# Shaping a nanobody against a DUF7417 protein

The starting design is a 123-residue nanobody set against a DUF7417 domain-containing protein from a Planctomycetaceae bacterium, possibly just one domain of it. All structures and binding outcomes here are computed predictions, not laboratory measurements.

Target: MSSLSSASKSLMDQMIAFELGDLDEAETVSLFQQLIDDGTVWRLQGSYGRMAQQLIETGRCLLAPVSQRDYFGNVVPGRHDIEPGQPGTGQFVQEQQLSSDDLPFDPLS

Starting nanobody: QVQLVESGGGLAQAGGSLRLSCAASGRTYLSQIRAWFRQPPGKEREFVAAGVLYDGRTYYADSVKGRFTISRDNAKNTVYLQMNSLKPEDTAVYYCAASLFGDMTDEEDYSYWGQGTQVTVSS

Predicted structure:
């Protein structure tokens, strides 16, 4: 390995790989967590926001720490703006891991 | 998993009123944007009204502005569409929709949809 592998890839390179179907589930979750955390996901092509919402609602991703705005000015809550145990919180992610072994994973569908 | 269930449709006379309900069920629901769309007979589905639960903003299509009102009951996780001064042109299947983000008037931005409820307005 000439450098750090997936940790050193640019965000753009990861997005290209995602669109080509070259990412596995863990890599997809990692990419989308970065896009959620910086708020970019809500301002891209709508398929990105829909995928992020799915990952949050199935307990695979967290909401960002603070609230964000999408392209149209709608507020997307941060994980601390909502009650613990709701989708997007750490408690919800933990509960989903304990209660469901094989959640469906279906990128861009 | 979230399900949306519409109710309150039916037959009304022109000038009358109906109130539609859209109950969200399942675990606590993330999607803050709630909307009503309608599909008139033989036409494409069109935007009617939307509300944002988080900050209370509302939006209305010009054809219903002043006659229809979107409201909510957060304790019941239910959104309402109060339809007053009904016209035969309001005859349609009405759909409730929900999303976390996006253009409130664009049906492609909505992730969750109810099954629809028929509203028929006779003259």

Numbering is sequential along each chain and follows no antibody scheme. The binder's CDR3 loop sets Leu100 and Phe101 against the target's Trp42, between helical and strand regions. CDR1 reaches the target's Ile56, Glu57 and Phe92, while CDR2 meets its Asn74 and Val75. Each trial changes the binder and is compared with the parent, the best design so far.

## Trial 1: Asp109Met

The binder's Asp109, in CDR3, only grazes the target's Arg50. What does an uncharged methionine do here?

Result: Predicted binding is about the same, and the parent stays. Methionine also just brushes Arg50, suggesting that the acid contributes little.

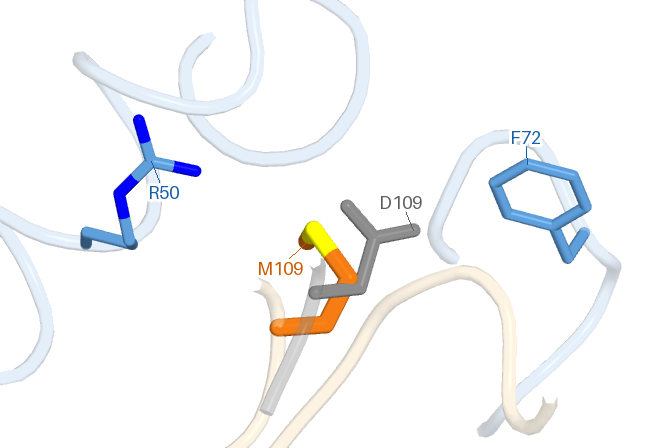
Asp109Met near Arg50 and Phe72, with the old side chain gray, the new one orange and target residues blue. In every panel, a dashed line is a polar contact in that particular model; the text goes by what most predictions agree on, which may be fewer bonds.

## Trial 2: Leu100Lys

Leu100 rests against the target's Trp42, Gln53 and Val76. How does lysine compare?

Result: The variant is expected to be a weaker binder and is dropped. It has no reliable modelled pose, perhaps because a charge is costly beside nonpolar Trp42 and Val76.

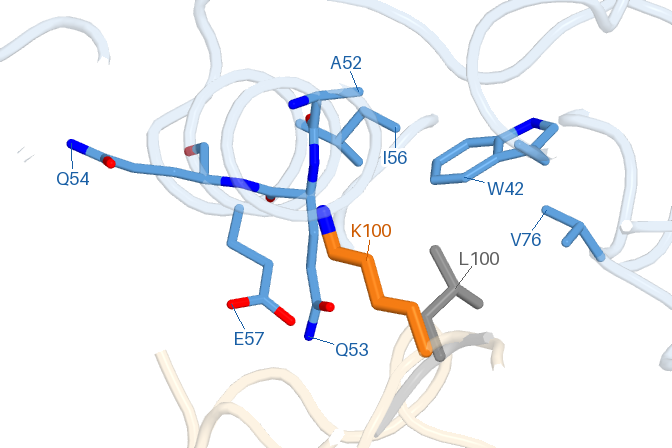
Leu100Lys, laid onto the parent's pose, with target Trp42, Gln53 and Val76.

## Trial 3: Phe101Leu

Phe101 lies against the target's Trp42, Gly49, Arg50 and Asp70. What follows when leucine replaces the ring?

Result: A weaker binder is expected, so phenylalanine stays. The pose becomes uncertain. A flat ring may cover the surface exposed by tiny Gly49 better than a branched chain does.

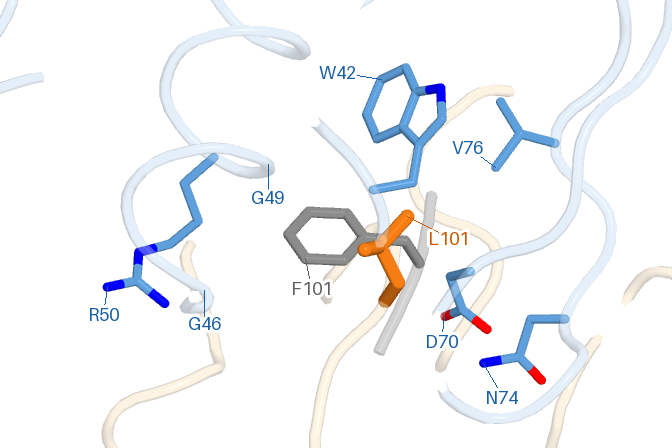
Phe101Leu among target Trp42, Gly49, Arg50 and Asp70.

## Trial 4: Ser31Asn, Phe101Val and Asp103Trp

Ser31 in CDR1 hydrogen-bonds to the target's Gln53, Phe101 sits by its Trp42, and Asp103 in CDR3 touches its Phe72. How do these changes fare together?

Result: This combination is expected to bind more weakly and is discarded. No dependable pose emerges. Losing the ring at 101 is a plausible cause, though the changes cannot be separated.

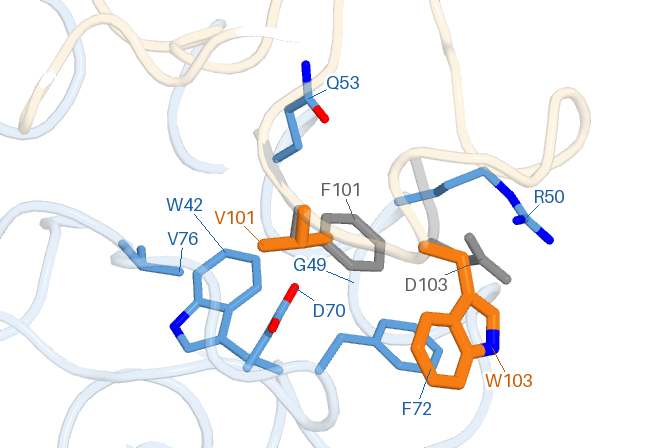
Phe101Val and Asp103Trp with target Trp42, Arg50, Asp70 and Phe72.

## Trial 5: Tyr54Val

Tyr54 in CDR2 leans on the target's Val75. What does the smaller valine do?

Result: The prediction hardly moves, and the parent is kept. Valine makes no lasting target contact, so tyrosine's packing here seems dispensable.

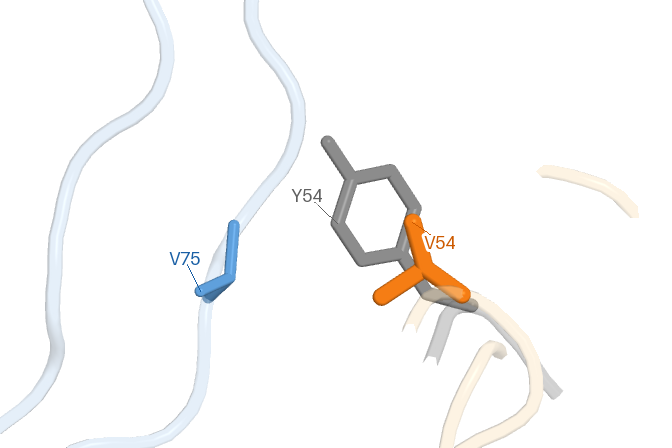
Tyr54Val beside target Val75.

## Trial 6: Ser99Thr

Ser99 in CDR3 lightly brushes the target's Gln53. What comes of adding a methyl group?

Result: The variant is expected to be a far stronger binder and becomes the parent. The contacts do not explain this: Thr99 has no consistent partner, and hydrogen bonds from binder Arg57 and Glu108 to target Asn74 and Arg50, respectively, disappear. Threonine's branching might steady CDR3.

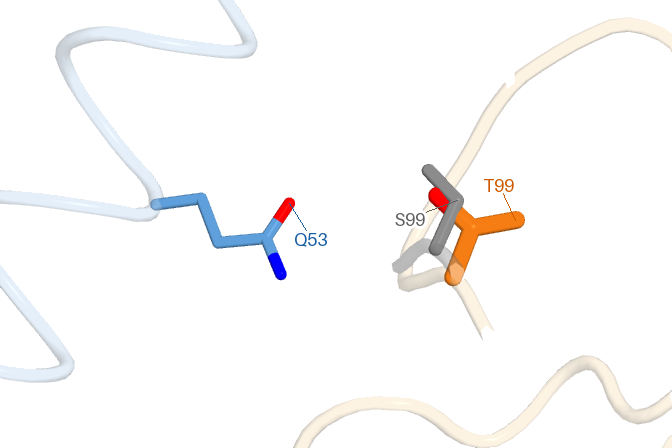
Ser99Thr near target Gln53.

## Trial 7: Ser31Ala

Ser31 still hydrogen-bonds to the target's Gln53. What happens without its hydroxyl?

Result: A weaker binder is predicted, and serine remains. Alanine holds no contact with the target, so the bond may be useful in this particular parent.

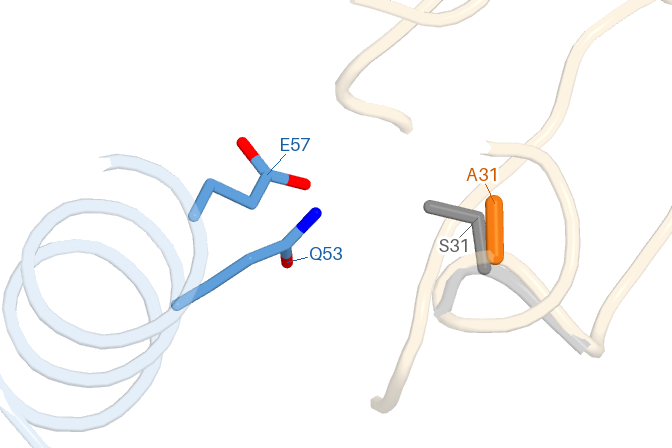
Ser31Ala with target Gln53 and Glu57.

## Trial 8: Leu100Trp

Leu100 contacts the target's Trp42, Gln53 and Val76. How does a large aromatic group compare?

Result: Expected binding is much the same, so leucine stays. Tryptophan keeps Trp42 and Gln53, exchanges Val76 for Ile56 and Glu57, and hydrogen-bonds to Glu57. The binder's Arg57 regains target Asn74, while its Leu30 trades target Ile56 for Pro77. Gains and losses apparently balance.

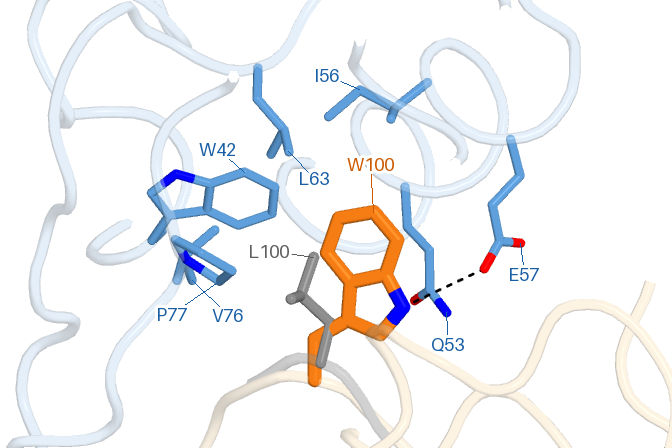
Leu100Trp among target Trp42, Gln53, Ile56, Glu57 and Val76.

## Trial 9: Leu30Ile, Tyr54Ser and Leu100Ile

Leu30 in CDR1 meets the target's Ile56, Glu57 and Leu63. Tyr54 touches its Val75, and Leu100 its Trp42, Gln53 and Val76. What do two isoleucines and a serine bring?

Result: The trio is expected to be a weaker binder and is set aside. Ile30 swaps Leu63 for Pro87, Ser54 loses Val75, and Ile100 keeps leucine's partners while adding a backbone hydrogen bond to Gln53. No single cause stands out.

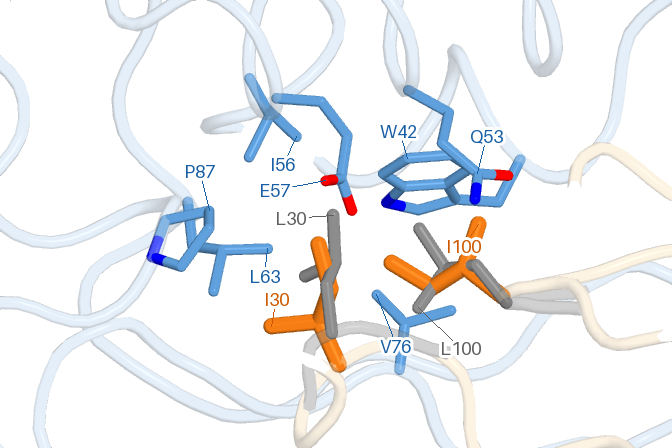
Leu30Ile and Leu100Ile with target Trp42, Ile56, Leu63 and Pro87.

## Trial 10: Leu30Arg, Leu100Phe and Phe101Tyr

Leu30 lies by the target's Ile56, with Leu100 and Phe101 against its Trp42. What is the effect of an added charge, ring and hydroxyl?

Result: A far weaker binder is expected, and the parent stands. The variant cannot be placed with confidence. New polar groups may disturb the packing, but no change is isolated.

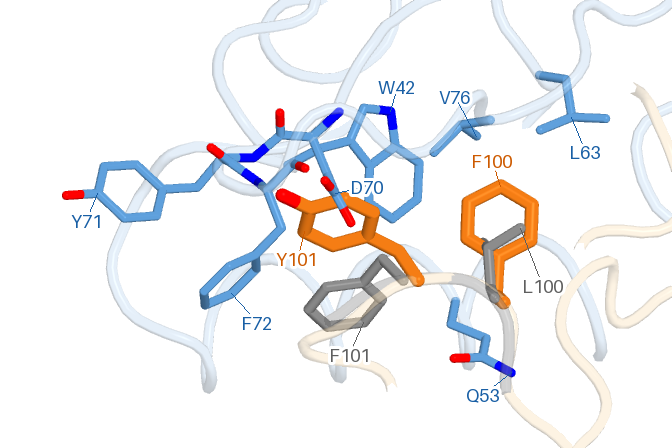
Leu100Phe and Phe101Tyr, laid onto the parent's pose, near target Trp42, Gln53 and Asp70.

## Trial 11: Asp103Leu and Ser111Phe

Asp103 touches the target's Phe72, and Ser111 in CDR3 hydrogen-bonds to its Gln53. How do nonpolar replacements fare?

Result: The pair is expected to be a much weaker binder and is rejected. Its pose is unclear. Phenylalanine could crowd Gln53, or the aspartate could matter to CDR3's shape.

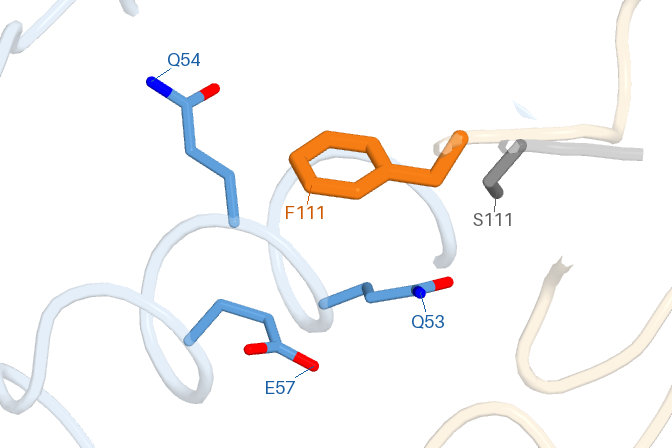
Ser111Phe beside target Gln53, Gln54 and Glu57.

## Trial 12: Tyr29Ser and Tyr54Phe

Tyr29 in CDR1 rests on the target's Gln86, and Tyr54 on its Val75. What if the first loses its ring and the second its hydroxyl?

Result: A stronger binder is expected, and both changes carry forward. Ser29 packs with Ile82 and Gln86 and hydrogen-bonds to Gln86 and the Pro87 backbone. Phe54 covers Val75, Pro77 and Asp81. The binder's Thr28 also bonds to target Gln86 and its Val52 meets target Asn74, although Leu30 leaves target Ile56. Serine may let CDR1 approach this target loop more closely, but either change could supply the gain.

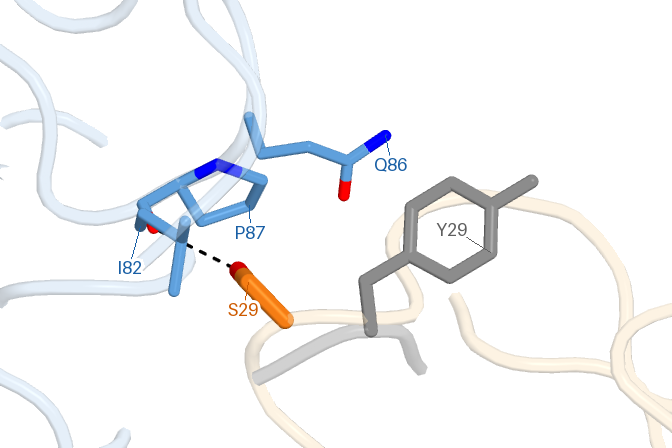
Tyr29Ser with target Ile82, Gln86 and Pro87.

## Trial 13: Ser29Arg and Asp103Ile

Ser29 nestles by the target's Ile82, Gln86 and Pro87, while Asp103 touches its Phe72. How do arginine and isoleucine compare?

Result: This variant is predicted to be a far weaker binder and goes no further. It lacks a trustworthy pose. Arginine may be too long for that close approach, though losing Asp103 could also be responsible.

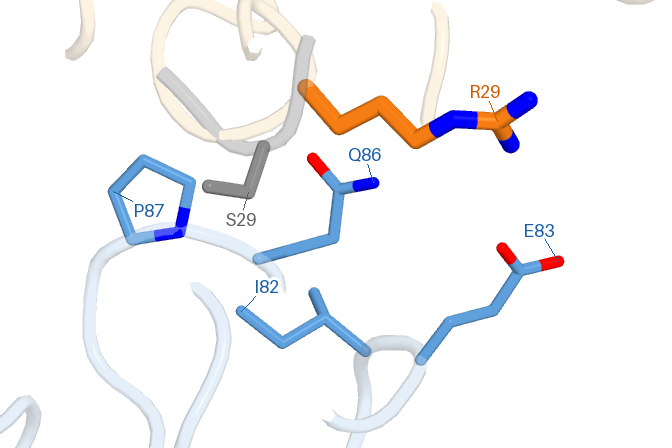
Ser29Arg near target Ile82, Glu83, Gln86 and Pro87.

## Trial 14: Gln32Val, Val52Ser and Ser111Ala

Gln32 in CDR1 contacts the target's Pro77, Val52 in CDR2 its Asn74, and Ser111 bonds to its Gln53. What do three smaller side chains do?

Result: Together they are expected to make a stronger binder, the new parent. Val32 keeps Pro77, Ser52 loses Asn74, and Ala111 only skims Gln53. The binder's Leu30 gains target Ile56 and Leu63, and its Phe54 gains target Ser67, while Thr28 and Ser29 lose their hydrogen bonds to the target. Better nonpolar packing may outweigh the lost bonds.

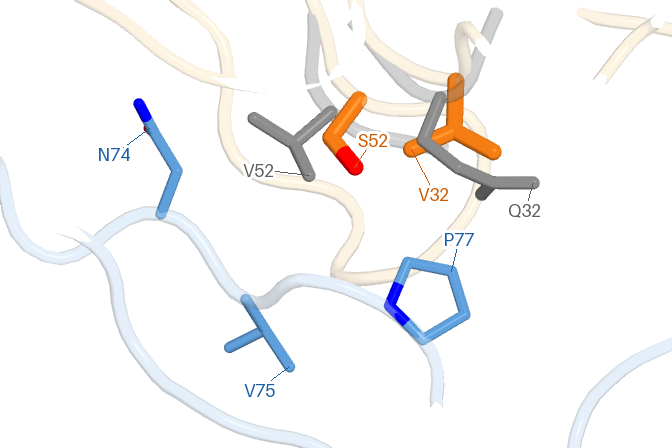
Gln32Val and Val52Ser with target Asn74, Val75 and Pro77.

## Trial 15: Arg57Asn, Gly102Lys and Met104Thr

Arg57 in CDR2 hydrogen-bonds to the target's Asn74 and the backbone of its Phe72 and Gly73. In CDR3, the Gly102 backbone bonds to target Asp70 and Asn74, and Met104 grazes Asn74. How does changing all three play out?

Result: A much weaker binder is expected, so none is kept. No pose is convincing. Lysine may not fit where glycine lies so close, and asparagine lacks arginine's reach, but their shares are unknown.

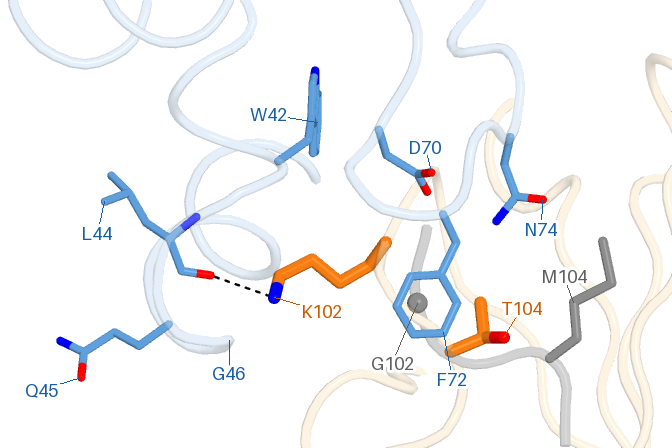
Gly102Lys and Met104Thr near target Asp70, Phe72 and Asn74.

## Trial 16: Ser31Ala

Ser31 bonds to the target's Gln53 in the current parent too. What does alanine do in this setting?

Result: This time the variant is expected to be a stronger binder, and it becomes the parent. Ala31 again has no stable contact, and Leu30 loses target Leu63, but Thr28 and Ser29 recover their hydrogen bonds at the target's Gln86–Pro87 loop. With serine now at 29, releasing Gln53 may let CDR1 settle there.

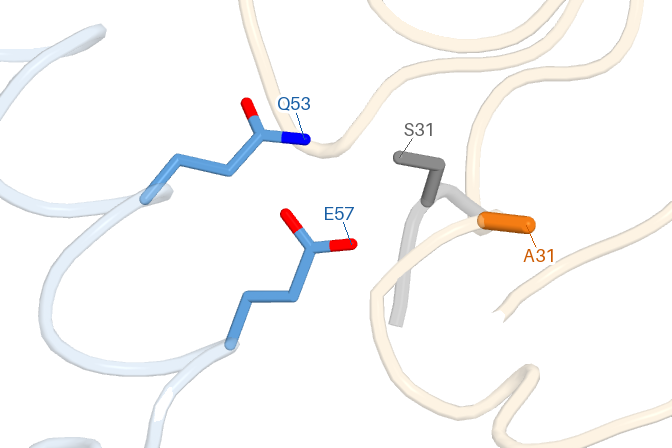
Ser31Ala beside target Gln53 and Glu57.

## Trial 17: Tyr112Glu

Tyr112 in CDR3 hydrogen-bonds to the target's Gln53 and Glu57 and lies against the latter. How does glutamate compare?

Result: The expectation is a weaker binder, and tyrosine stays. Glu112 keeps no firm contact, plausibly because Glu57 repels it. The binder's Ser29 also loses its bond to target Gln86, and Leu100 its contact with target Pro77.

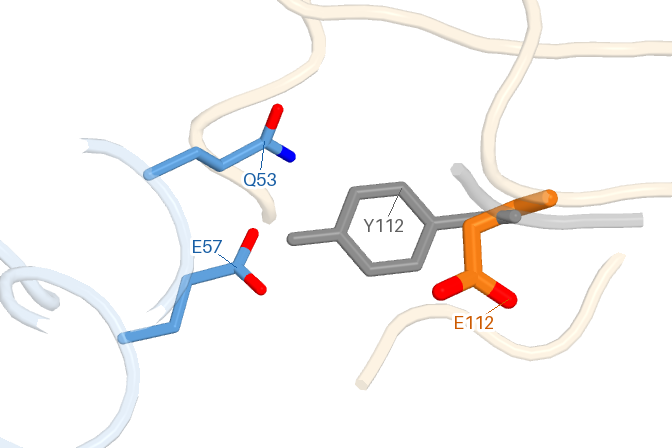
Tyr112Glu with target Gln53 and Glu57.

## The final design

The best design comes from trial 16 and carries Tyr29Ser, Ser31Ala, Gln32Val, Val52Ser, Tyr54Phe, Ser99Thr and Ser111Ala. It is expected to be a far stronger binder than the start, with a confidently modelled interface.

Final nanobody: QVQLVESGGGLAQAGGSLRLSCAASGRTSLAVIRAWFRQPPGKEREFVAAGSLFDGRTYYADSVKGRFTISRDNAKNTVYLQMNSLKPEDTAVYYCAATLFGDMTDEEDYAYWGQGTQVTVSS

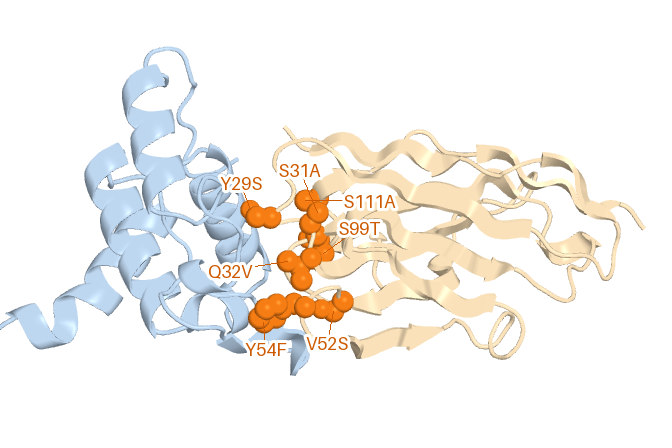
The final complex, with the target pale blue, the binder pale orange and side chains that differ from the start as orange spheres.

## What this target wants

The predictions favor a nonpolar CDR3 core against the target's Trp42: phenylalanine at binder position 101 and leucine, or equally tryptophan, at 100. They favor threonine at 99, which in the final design hydrogen-bonds to target Gln53, and tyrosine at 112 for target Gln53 and Glu57.

Around the target's Asp70–Asn74 stretch, the favored designs keep the binder's Arg57, Gly102 and Asp103, though none is tested alone. They also pair small, polar Ser29 with the target's Gln86 loop, Leu30 with its Ile56, and nonpolar Val32 and Phe54 with its Pro77.

The predictions discourage lysine at 100, leucine at 101 and an acid at 112 facing target Glu57. Combinations placing bulky nonpolar groups at 103 also fare poorly. Position 31 depends on context, with alanine favored only after other positions have changed.